# Nanobody variants against a PepSY domain-containing protein from Methyloceanibacter

Target sequence: MRILITAFALMFAMTTASFATDEALTEEQVEGVQTAIKAMGCTVEDTDIEMEKSGYEAEDVVCEDDVQYDVYLDKDFKVTNKVKED

Starting nanobody, numbered sequentially rather than by an antibody scheme: QVQLQESGGGTVQPGGSLKLSCSAAPEPGYEIHKMGWFRQAPGQEREFVAGIKWKNGKTYYADSVKGRFTISRDNAMNAVYLQMNSVKAEDTAVYYCAARLVDERRRRVLQNAYWGQGTQVTVSS

Here is the predicted structure of the unmutated complex.
């Protein structure tokens, strides 16, 4: 006597239970960047944090000199570059 | 999460002018974070041309186009424009509209950029 349905039902459950849903940065990603920016003595808005191929970019970062910077971070939230905006 | 439609490409003589347009139709729950233009000539990497941040309207230009191209927007129409003046042969490329979105509820930028299909600009005598 064969069990004909078990593998078939499992295959449908795996395909139907999975959604490609959340493309926004995660809370962990935003918090990681925010922590690094704060450690520089600067501030940035959550909506100014973007994911890039090699890590993150924080745009319009404001430091104590009232100058805005673009700050680049790697995937471990280490600052790799700081570029003054005009 | 957004439909982008470019228009306005074509052939223009050196020293001439051309205006590109891109309209965005974000799905409910998403807002435009920034929009801009990139270009790609045959055998070259896609390069940044100009961009505008939606929150504050600040504009950004590649050095190669600064003083010749002007980016502008229409907030109500979710549209961005590229006024190309004093065009040169090296401006010949496919021009792509690009956008980044923010998730309204989460207040976080989406991880992906979105691209239009491109519009050809050809500068020739």
């Amino acid at each position: 006597m064969r069990i004909l349905i078990t593998a078939f039902a499992l295959m449908f459950a795996m395909t139907t239970a999975s959604f490609a849903t959340d493309e926004a940065l995660t809370e962990e990603q935003v918090e990681g960047v925010q922590t690094a920016i704060k450690a520089m003595g600067c501030t940035v808005e959550d909506t100014d944090i973007e994911m890039e191929k090699s890590g993150y970019e924080a745009e319009d970062v404001v430091c104590e000199d009232d100058v805005q910077y673009d700050v680049y971070l790697d995937k471990d939230f280490k600052v790799t570059n700081k570029v003054k905006e005009d | 999460q957004v439909q982008l439609q470019e228009s306005g490409g074509g052939t223009v003589q050196p020293g001439g002018s051309l205006k590109l347009s891109c309209s965005a139709a974000p799905e409910p729950g998403y807002e435009i974070h920034k929009m801009g233009w990139f270009r790609q000539a045959p055998g070259q990497e896609r390069e940044f041309v100009a961009g505008i941040k939606w929150k504050n309207g600040k504009t950004y230009y590649a050095d190669s186009v600064k003083g010749r191209f002007t980016i502008s927007r229409d907030n109500a129409m979710n549209a961005v424009y590229l006024q190309m003046n004093s065009v040169k042969a090296e401006d010949t490329a496919v021009y792509y509209c690009a956008a980044r979105l923010v998730d309204e509820r989460r207040r976080r930028v989406l991880q992906n950029a979105y691209w239009g299909q491109g519009t050809q600009v050809t500068v020739s005598s």

Every structure and binding effect described here comes from computation, not measurement.

## CDR3 and the CDR1 lysine

The first variant is R105→G, in the binder's CDR3, where the arginine has no lasting contact with the target. The predicted effect on affinity is negligible. Glycine makes no contact either, although binder Q111 picks up a hydrogen bond to the backbone of target D22. A positive charge might seem useful against so acidic a target, but this one has no steady partner and appears dispensable. The starting sequence remains the working design.

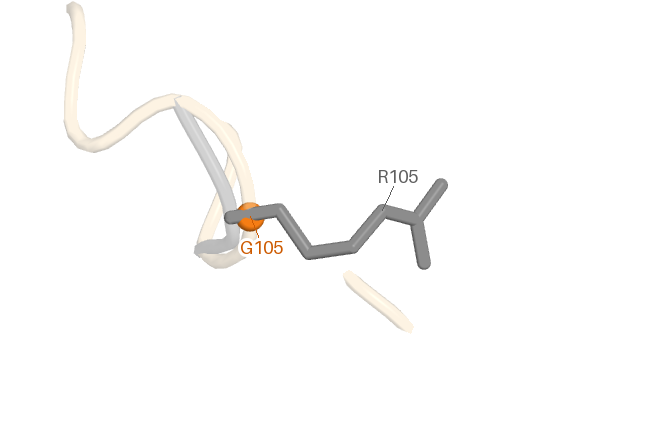
R105→G, with no target residue near enough to draw; close-ups show the old side chain in gray, the new one in orange and target residues in blue. These views use one predicted model apiece and draw its polar contacts as dashes; the text goes by what most predictions agree on, which may be fewer bonds.

Consider L110→D, further along CDR3, where the leucine rests against target A24. The change is predicted to hurt binding. The variant cannot be placed on the target with confidence, so its contacts are unknown. A plausible reason is that aspartate gives up a nonpolar contact and brings a negative charge close to target D22 and E23. Leucine stays.

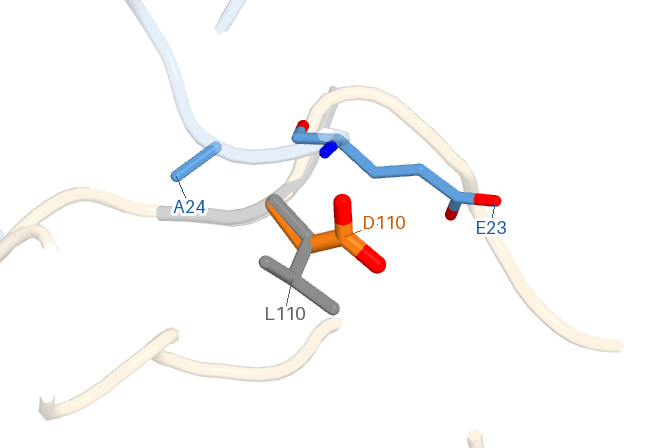
L110→D beside target E23 and A24.

K34→S changes a CDR1 lysine that forms salt bridges with target E50 and E59. Next to the working design, this variant is expected to bind worse. No reliable model of the complex emerges. Serine is short and uncharged, so it probably can neither reach the glutamates nor offset their charge. The change is dropped.

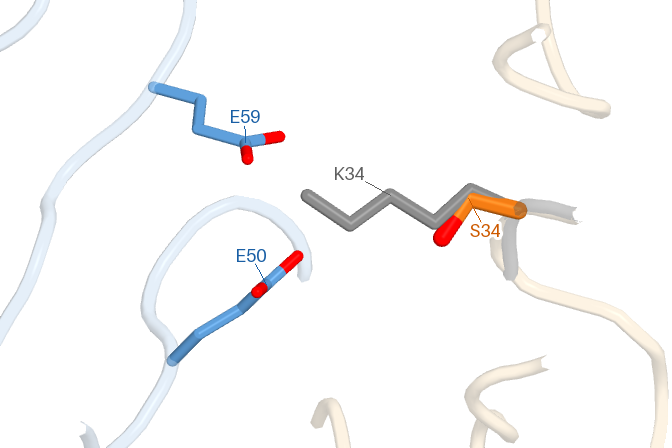
K34→S with target E50 and E59.

L110→F puts an aromatic ring in place of the CDR3 leucine that lies against target A24. Compared with the working design, the binder carrying it shows essentially no change in predicted affinity. The phenylalanine spreads across target D22, E23 and A24. In this background the site seems to accept a larger nonpolar group, but the wider contact brings no evident benefit, and leucine is retained.

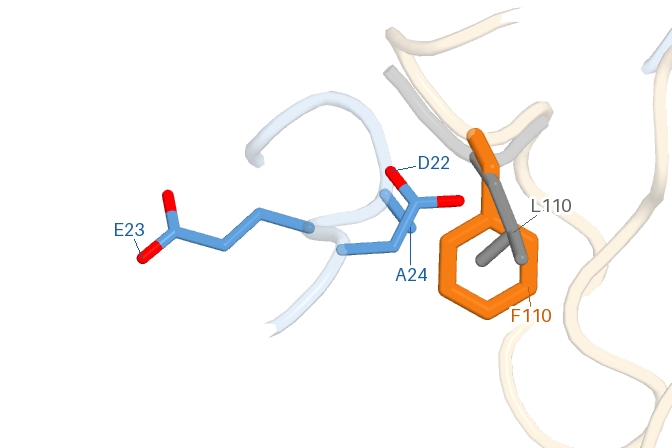
L110→F alongside target D22, E23 and A24.

N112→H alters a CDR3 asparagine that has no steady partner on the target. All told, the variant is predicted to bind about as well as the working design. Histidine only grazes target T21. A glancing contact from a mostly uncharged side chain is probably too little to matter, and the change is not taken forward.

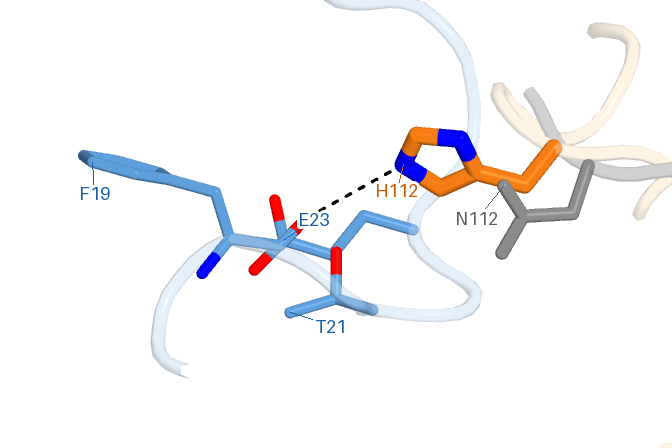
N112→H near target F19, T21 and E23.

K34→N returns to the CDR1 lysine paired with target E50 and E59. For this variant, the predicted affinity declines. As with serine, the binder's placement becomes uncertain. Asparagine can donate hydrogen bonds, but it lacks the length and charge of lysine. Taken together, the two substitutions suggest that polarity alone is not enough beside these carboxylates. K34 is kept.

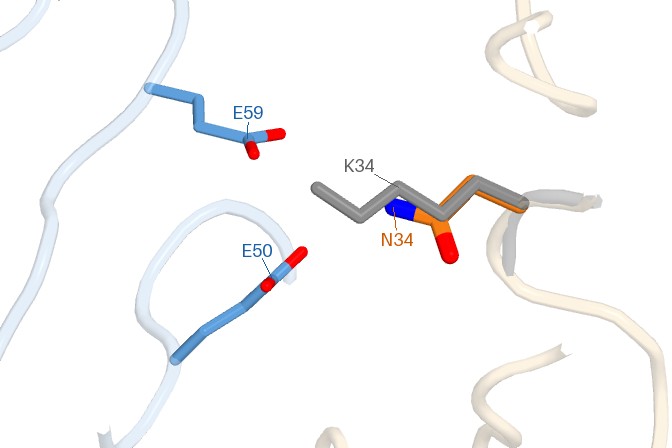
K34→N with target E50 and E59.

## The C-terminal half of CDR3

Y114→L replaces a tyrosine at the end of CDR3 that does not consistently touch the target. Little or no effect on affinity is expected. Leucine also stays clear of the target, while binder Q111 gains a hydrogen bond to target Q29. Neither the ring nor its hydroxyl seems necessary in this background, and the working design is unchanged.

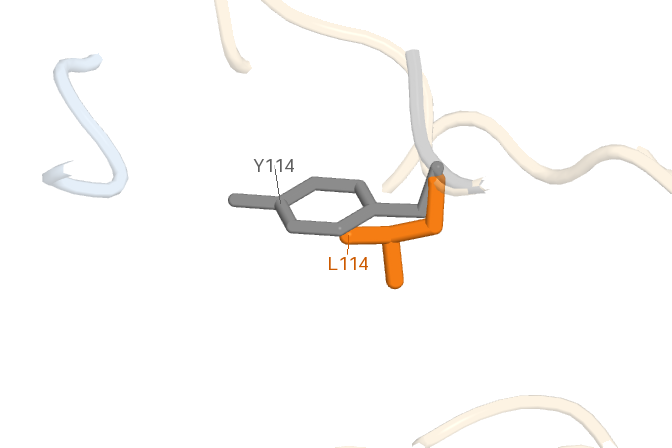
Y114→L, with no target residue close enough to be shown.

Take A113→P, one position earlier, where the alanine likewise has no steady target contact. The change is predicted to help binding. Proline does not engage the target either, but binder R100 now lies against target E50, and binder Q111 hydrogen-bonds to target Q29. That bond also appears with Y114→L, which makes no predicted difference, so it is unlikely to be the whole explanation. Proline restricts the backbone and may hold CDR3 in a shape that suits the target. This variant becomes the working design.

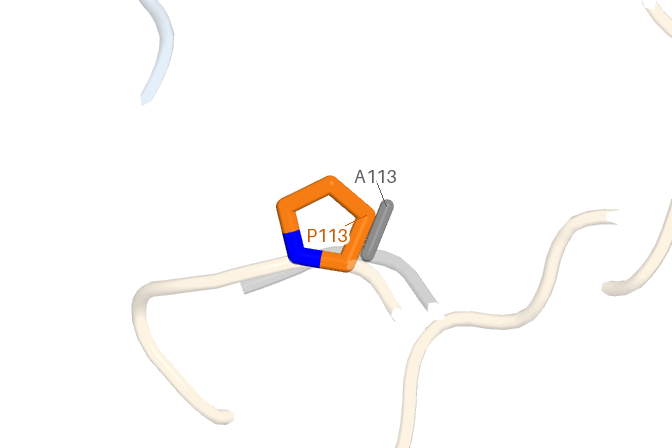
A113→P, with no target residue within drawing distance.

R107→T and Y114→F come together in CDR3. In the working design, the arginine brushes target D46 and T47, and the tyrosine lightly touches target D22. Set against that design, the pair is predicted to bind worse. Both new residues keep the same faint contacts. Elsewhere, binder R108 loses its hydrogen bond to the backbone of target L25 while gaining contact with target E27, and binder H33 gains a hydrogen bond to the backbone of target T47. The lost bond could contribute, but the contacts give no clear explanation, and neither change can be blamed alone. Both are discarded.

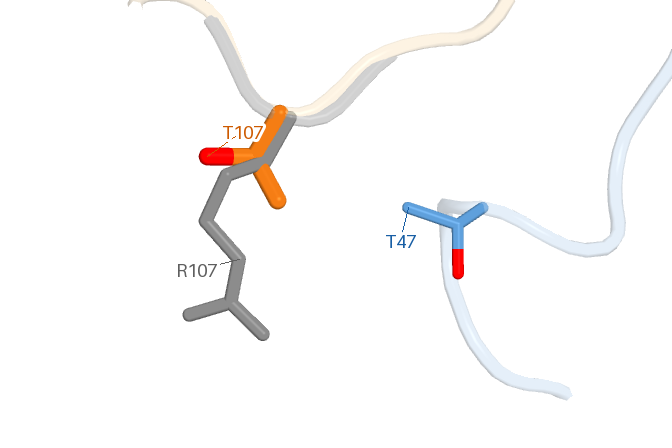
R107→T, from the variant that also carries Y114→F, near target T47.

L110→M offers a flexible, unbranched side chain where the CDR3 leucine meets target A24. Relative to the working design, the binder carrying it shows a gain in predicted affinity. Methionine lies along target D22, E23 and A24, and binder N112 forms a hydrogen bond to the backbone of target T21. Phenylalanine reaches the same residues without a predicted gain, so coverage alone does not account for this. Methionine may follow the loop's contour more easily than a rigid ring, although the two are tested in different backgrounds. M110 joins P113 in the working design.

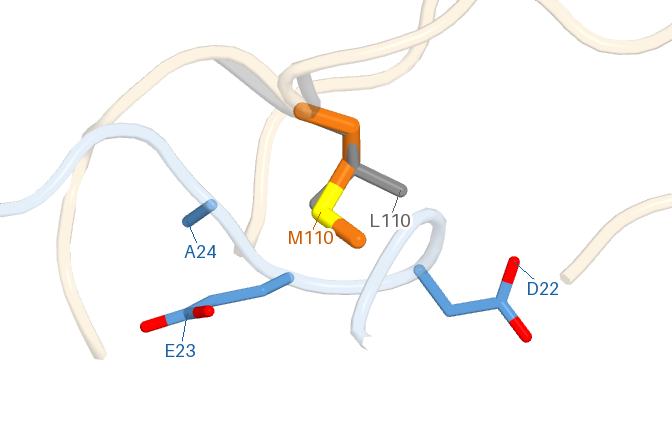
L110→M along target D22, E23 and A24.

## CDR3 positions 100, 110 and 112

R100→T and N112→R are made together, near opposite ends of CDR3. R100 lies against target E50, forms a salt bridge with it and hydrogen-bonds to the backbone of target M51. N112 has its hydrogen bond to the backbone of target T21. Overall, the variant is predicted to bind the target more strongly.

T100 now nestles against M11 and F12 in the target's hydrophobic N-terminal helix, while R112 lies along target T21 and D22 and forms a salt bridge with D22. Binder K34 and framework F38 also meet target F12, and binder Q1 reaches target D22. In exchange, binder H33 no longer presses against target E50, and binder K58 loses a salt bridge with target E85. The smaller residue at 100 may make room for the helix, while the new arginine supplies a countercharge to the acidic loop. Neither change is tested alone, so the credit belongs to the pair, and both enter the working design.

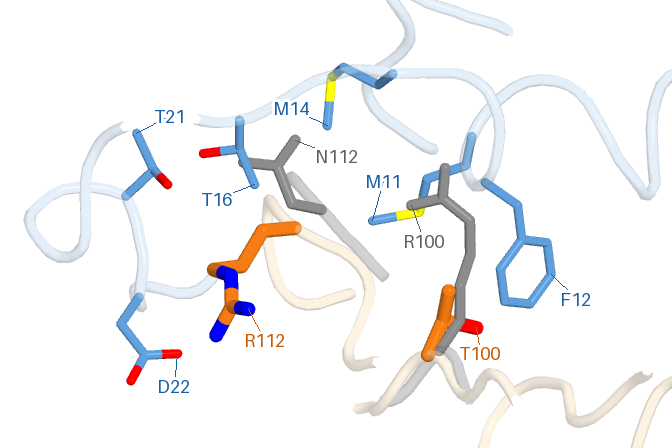
R100→T and N112→R, with target residues including M11, F12, T21 and D22.

M110→A shortens the CDR3 methionine, which in the current working design rests on target E23 and A24. For this variant, the predicted affinity falls steeply. The complex can no longer be modelled with confidence. A methyl group presumably cannot cover the surface that methionine does. Together with the aspartate result, this suggests that the position needs some nonpolar bulk. Methionine stays.

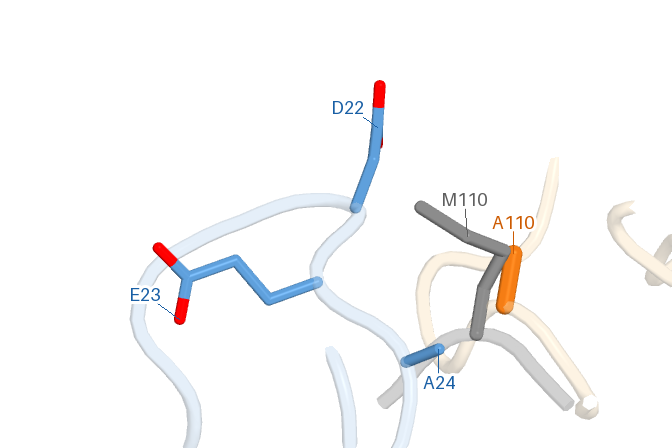
M110→A next to target D22, E23 and A24.

## Contacts around target T47 and E50

H33→L replaces a CDR1 histidine that hydrogen-bonds to target E50. The expected effect on affinity is close to none. Leucine sits against E50 instead. Binder K55 loses its salt bridge with target E45 and its hydrogen bond to target T47, and binder Q111 loses its bond to target Q29. These polar contacts seem to count for little here, or the new packing offsets their loss. Position 33 looks more tolerant than its neighbour K34, but the working design keeps histidine.

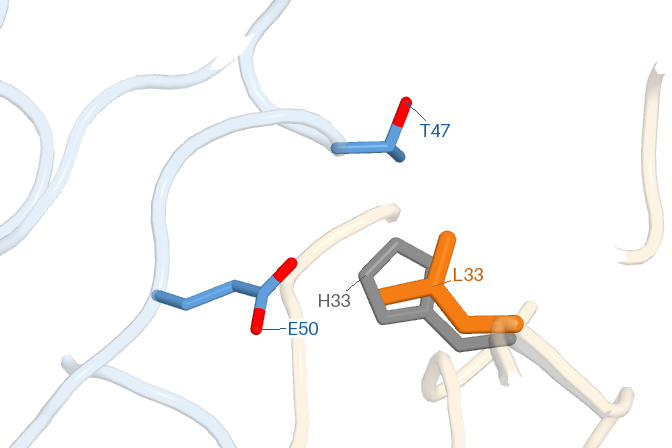
H33→L with target T47 and E50.

Now consider V102→I with E104→L, both in CDR3. The valine contacts target T47, and the glutamate has no regular partner on the target. The pair is predicted to leave binding much as it is. Isoleucine keeps the T47 contact, leucine finds nothing to settle against, and binder V109 loses contact with target E50. Added nonpolar bulk probably achieves little when it covers no new target surface. Neither change is adopted.

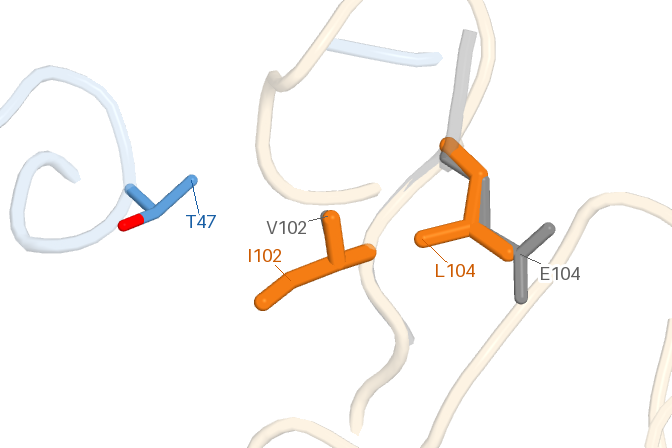
V102→I and E104→L, with target T47.

## CDR3 along the target's helix and loops

T100→F introduces a ring where the CDR3 threonine meets target M11 and F12. Beside the working design, this variant is predicted to bind far worse. It yields no dependable binding geometry. Phenylalanine would seem a chemical match for those hydrophobic neighbours, so size is the likelier problem: the ring may take up space that the target helix needs. Threonine is retained.

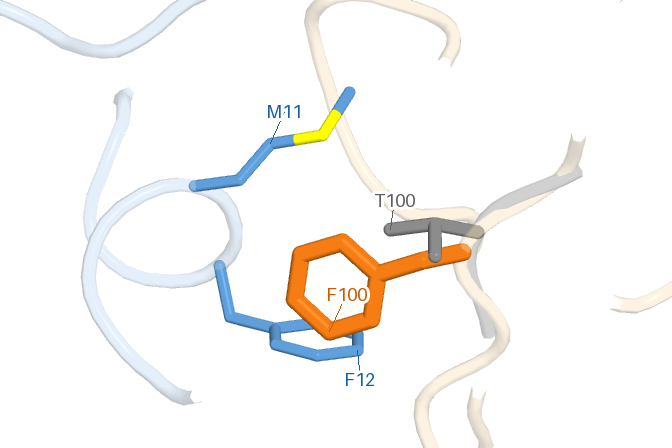
T100→F by target M11 and F12.

M110→F places the same ring where the CDR3 methionine lies on target E23 and A24. In comparison to the working design, the binder carrying it shows a large loss of predicted affinity. Its position on the target is uncertain, so no contacts can explain the loss. Phenylalanine is about equal to leucine in the starting sequence, but here it replaces the more favorable methionine, in a loop that also carries T100, R112 and P113. That altered loop may leave less room for a rigid ring. Tolerance in one background need not carry over to another, and M110 stays.

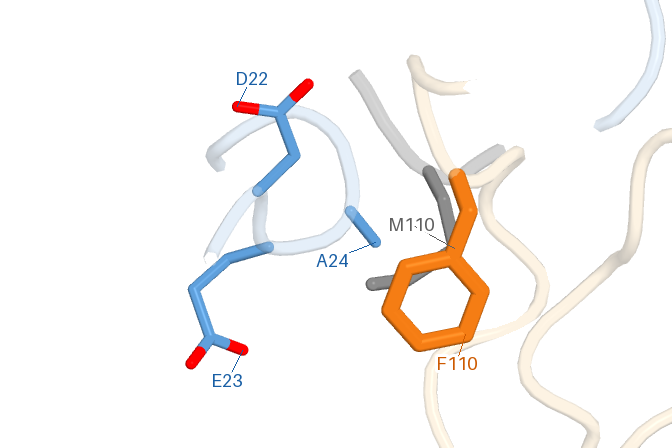
M110→F beside target D22, E23 and A24.

R107→G removes the CDR3 side chain that skims target D46 and T47. On balance, the variant is predicted to bind no differently. Glycine keeps the same marginal contacts, which suggests that the arginine contributes little. Lost charge at 107 is therefore an unlikely sole cause of the earlier R107→T and Y114→F result, though threonine could impose its own backbone preferences. The working design is left as it is.

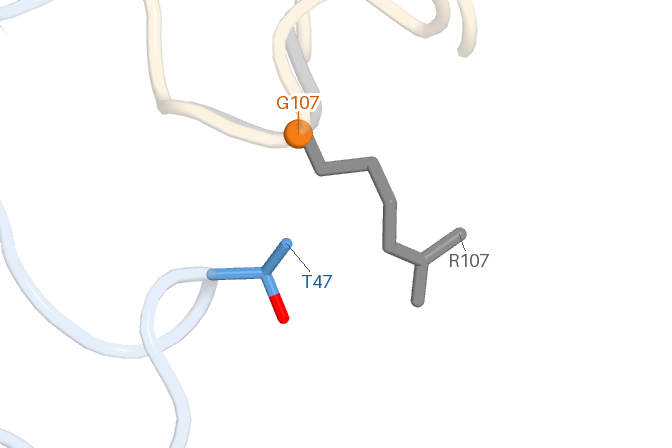
R107→G near target T47.

## The interface as a whole

The best design carries R100→T, L110→M, N112→R and A113→P. It is predicted to bind far better than the starting nanobody, and its modelled interface is of moderate confidence.

Final sequence: QVQLQESGGGTVQPGGSLKLSCSAAPEPGYEIHKMGWFRQAPGQEREFVAGIKWKNGKTYYADSVKGRFTISRDNAMNAVYLQMNSVKAEDTAVYYCAATLVDERRRRVMQRPYWGQGTQVTVSS

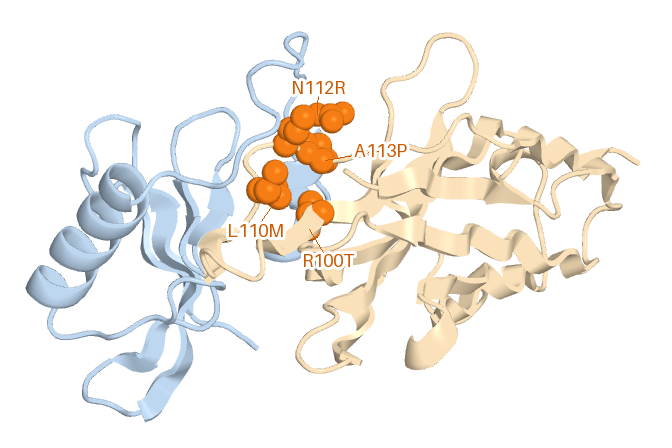
The whole final complex, with the target in pale blue, the binder in pale orange and the side chains that differ from the start as orange spheres.

The predictions favor positive charge placed directly against the target's carboxylates. Binder K34, paired with target E50 and E59, is the best-supported case. In CDR2, K53 pairs with target D48, E59 and D60, and K55 with target E45 and D48, though neither lysine is varied. The arginines at binder positions 105 and 107, which form no salt bridges, appear optional.

Along the target loop from T21 to T26, the models favor a flexible nonpolar methionine at binder position 110 and, as part of the pair with T100, an arginine at 112 that reaches target D22. Binder R108, V109 and Q111, also unvaried, hold this loop through hydrogen bonds to the backbone of target E23, A24 and L25. Proline is preferred to alanine at binder position 113, probably because it shapes CDR3.

At the target's N-terminal helix, the predictions favor a compact residue at binder position 100, facing target M11 and F12. Binder F38, A98, P113 and W115 also surround F12, while binder F48 and Y60 cover target F8. The changes to avoid are short neutral residues at binder position 34, aspartate or alanine at 110, and, in the final background, phenylalanine at either 100 or 110.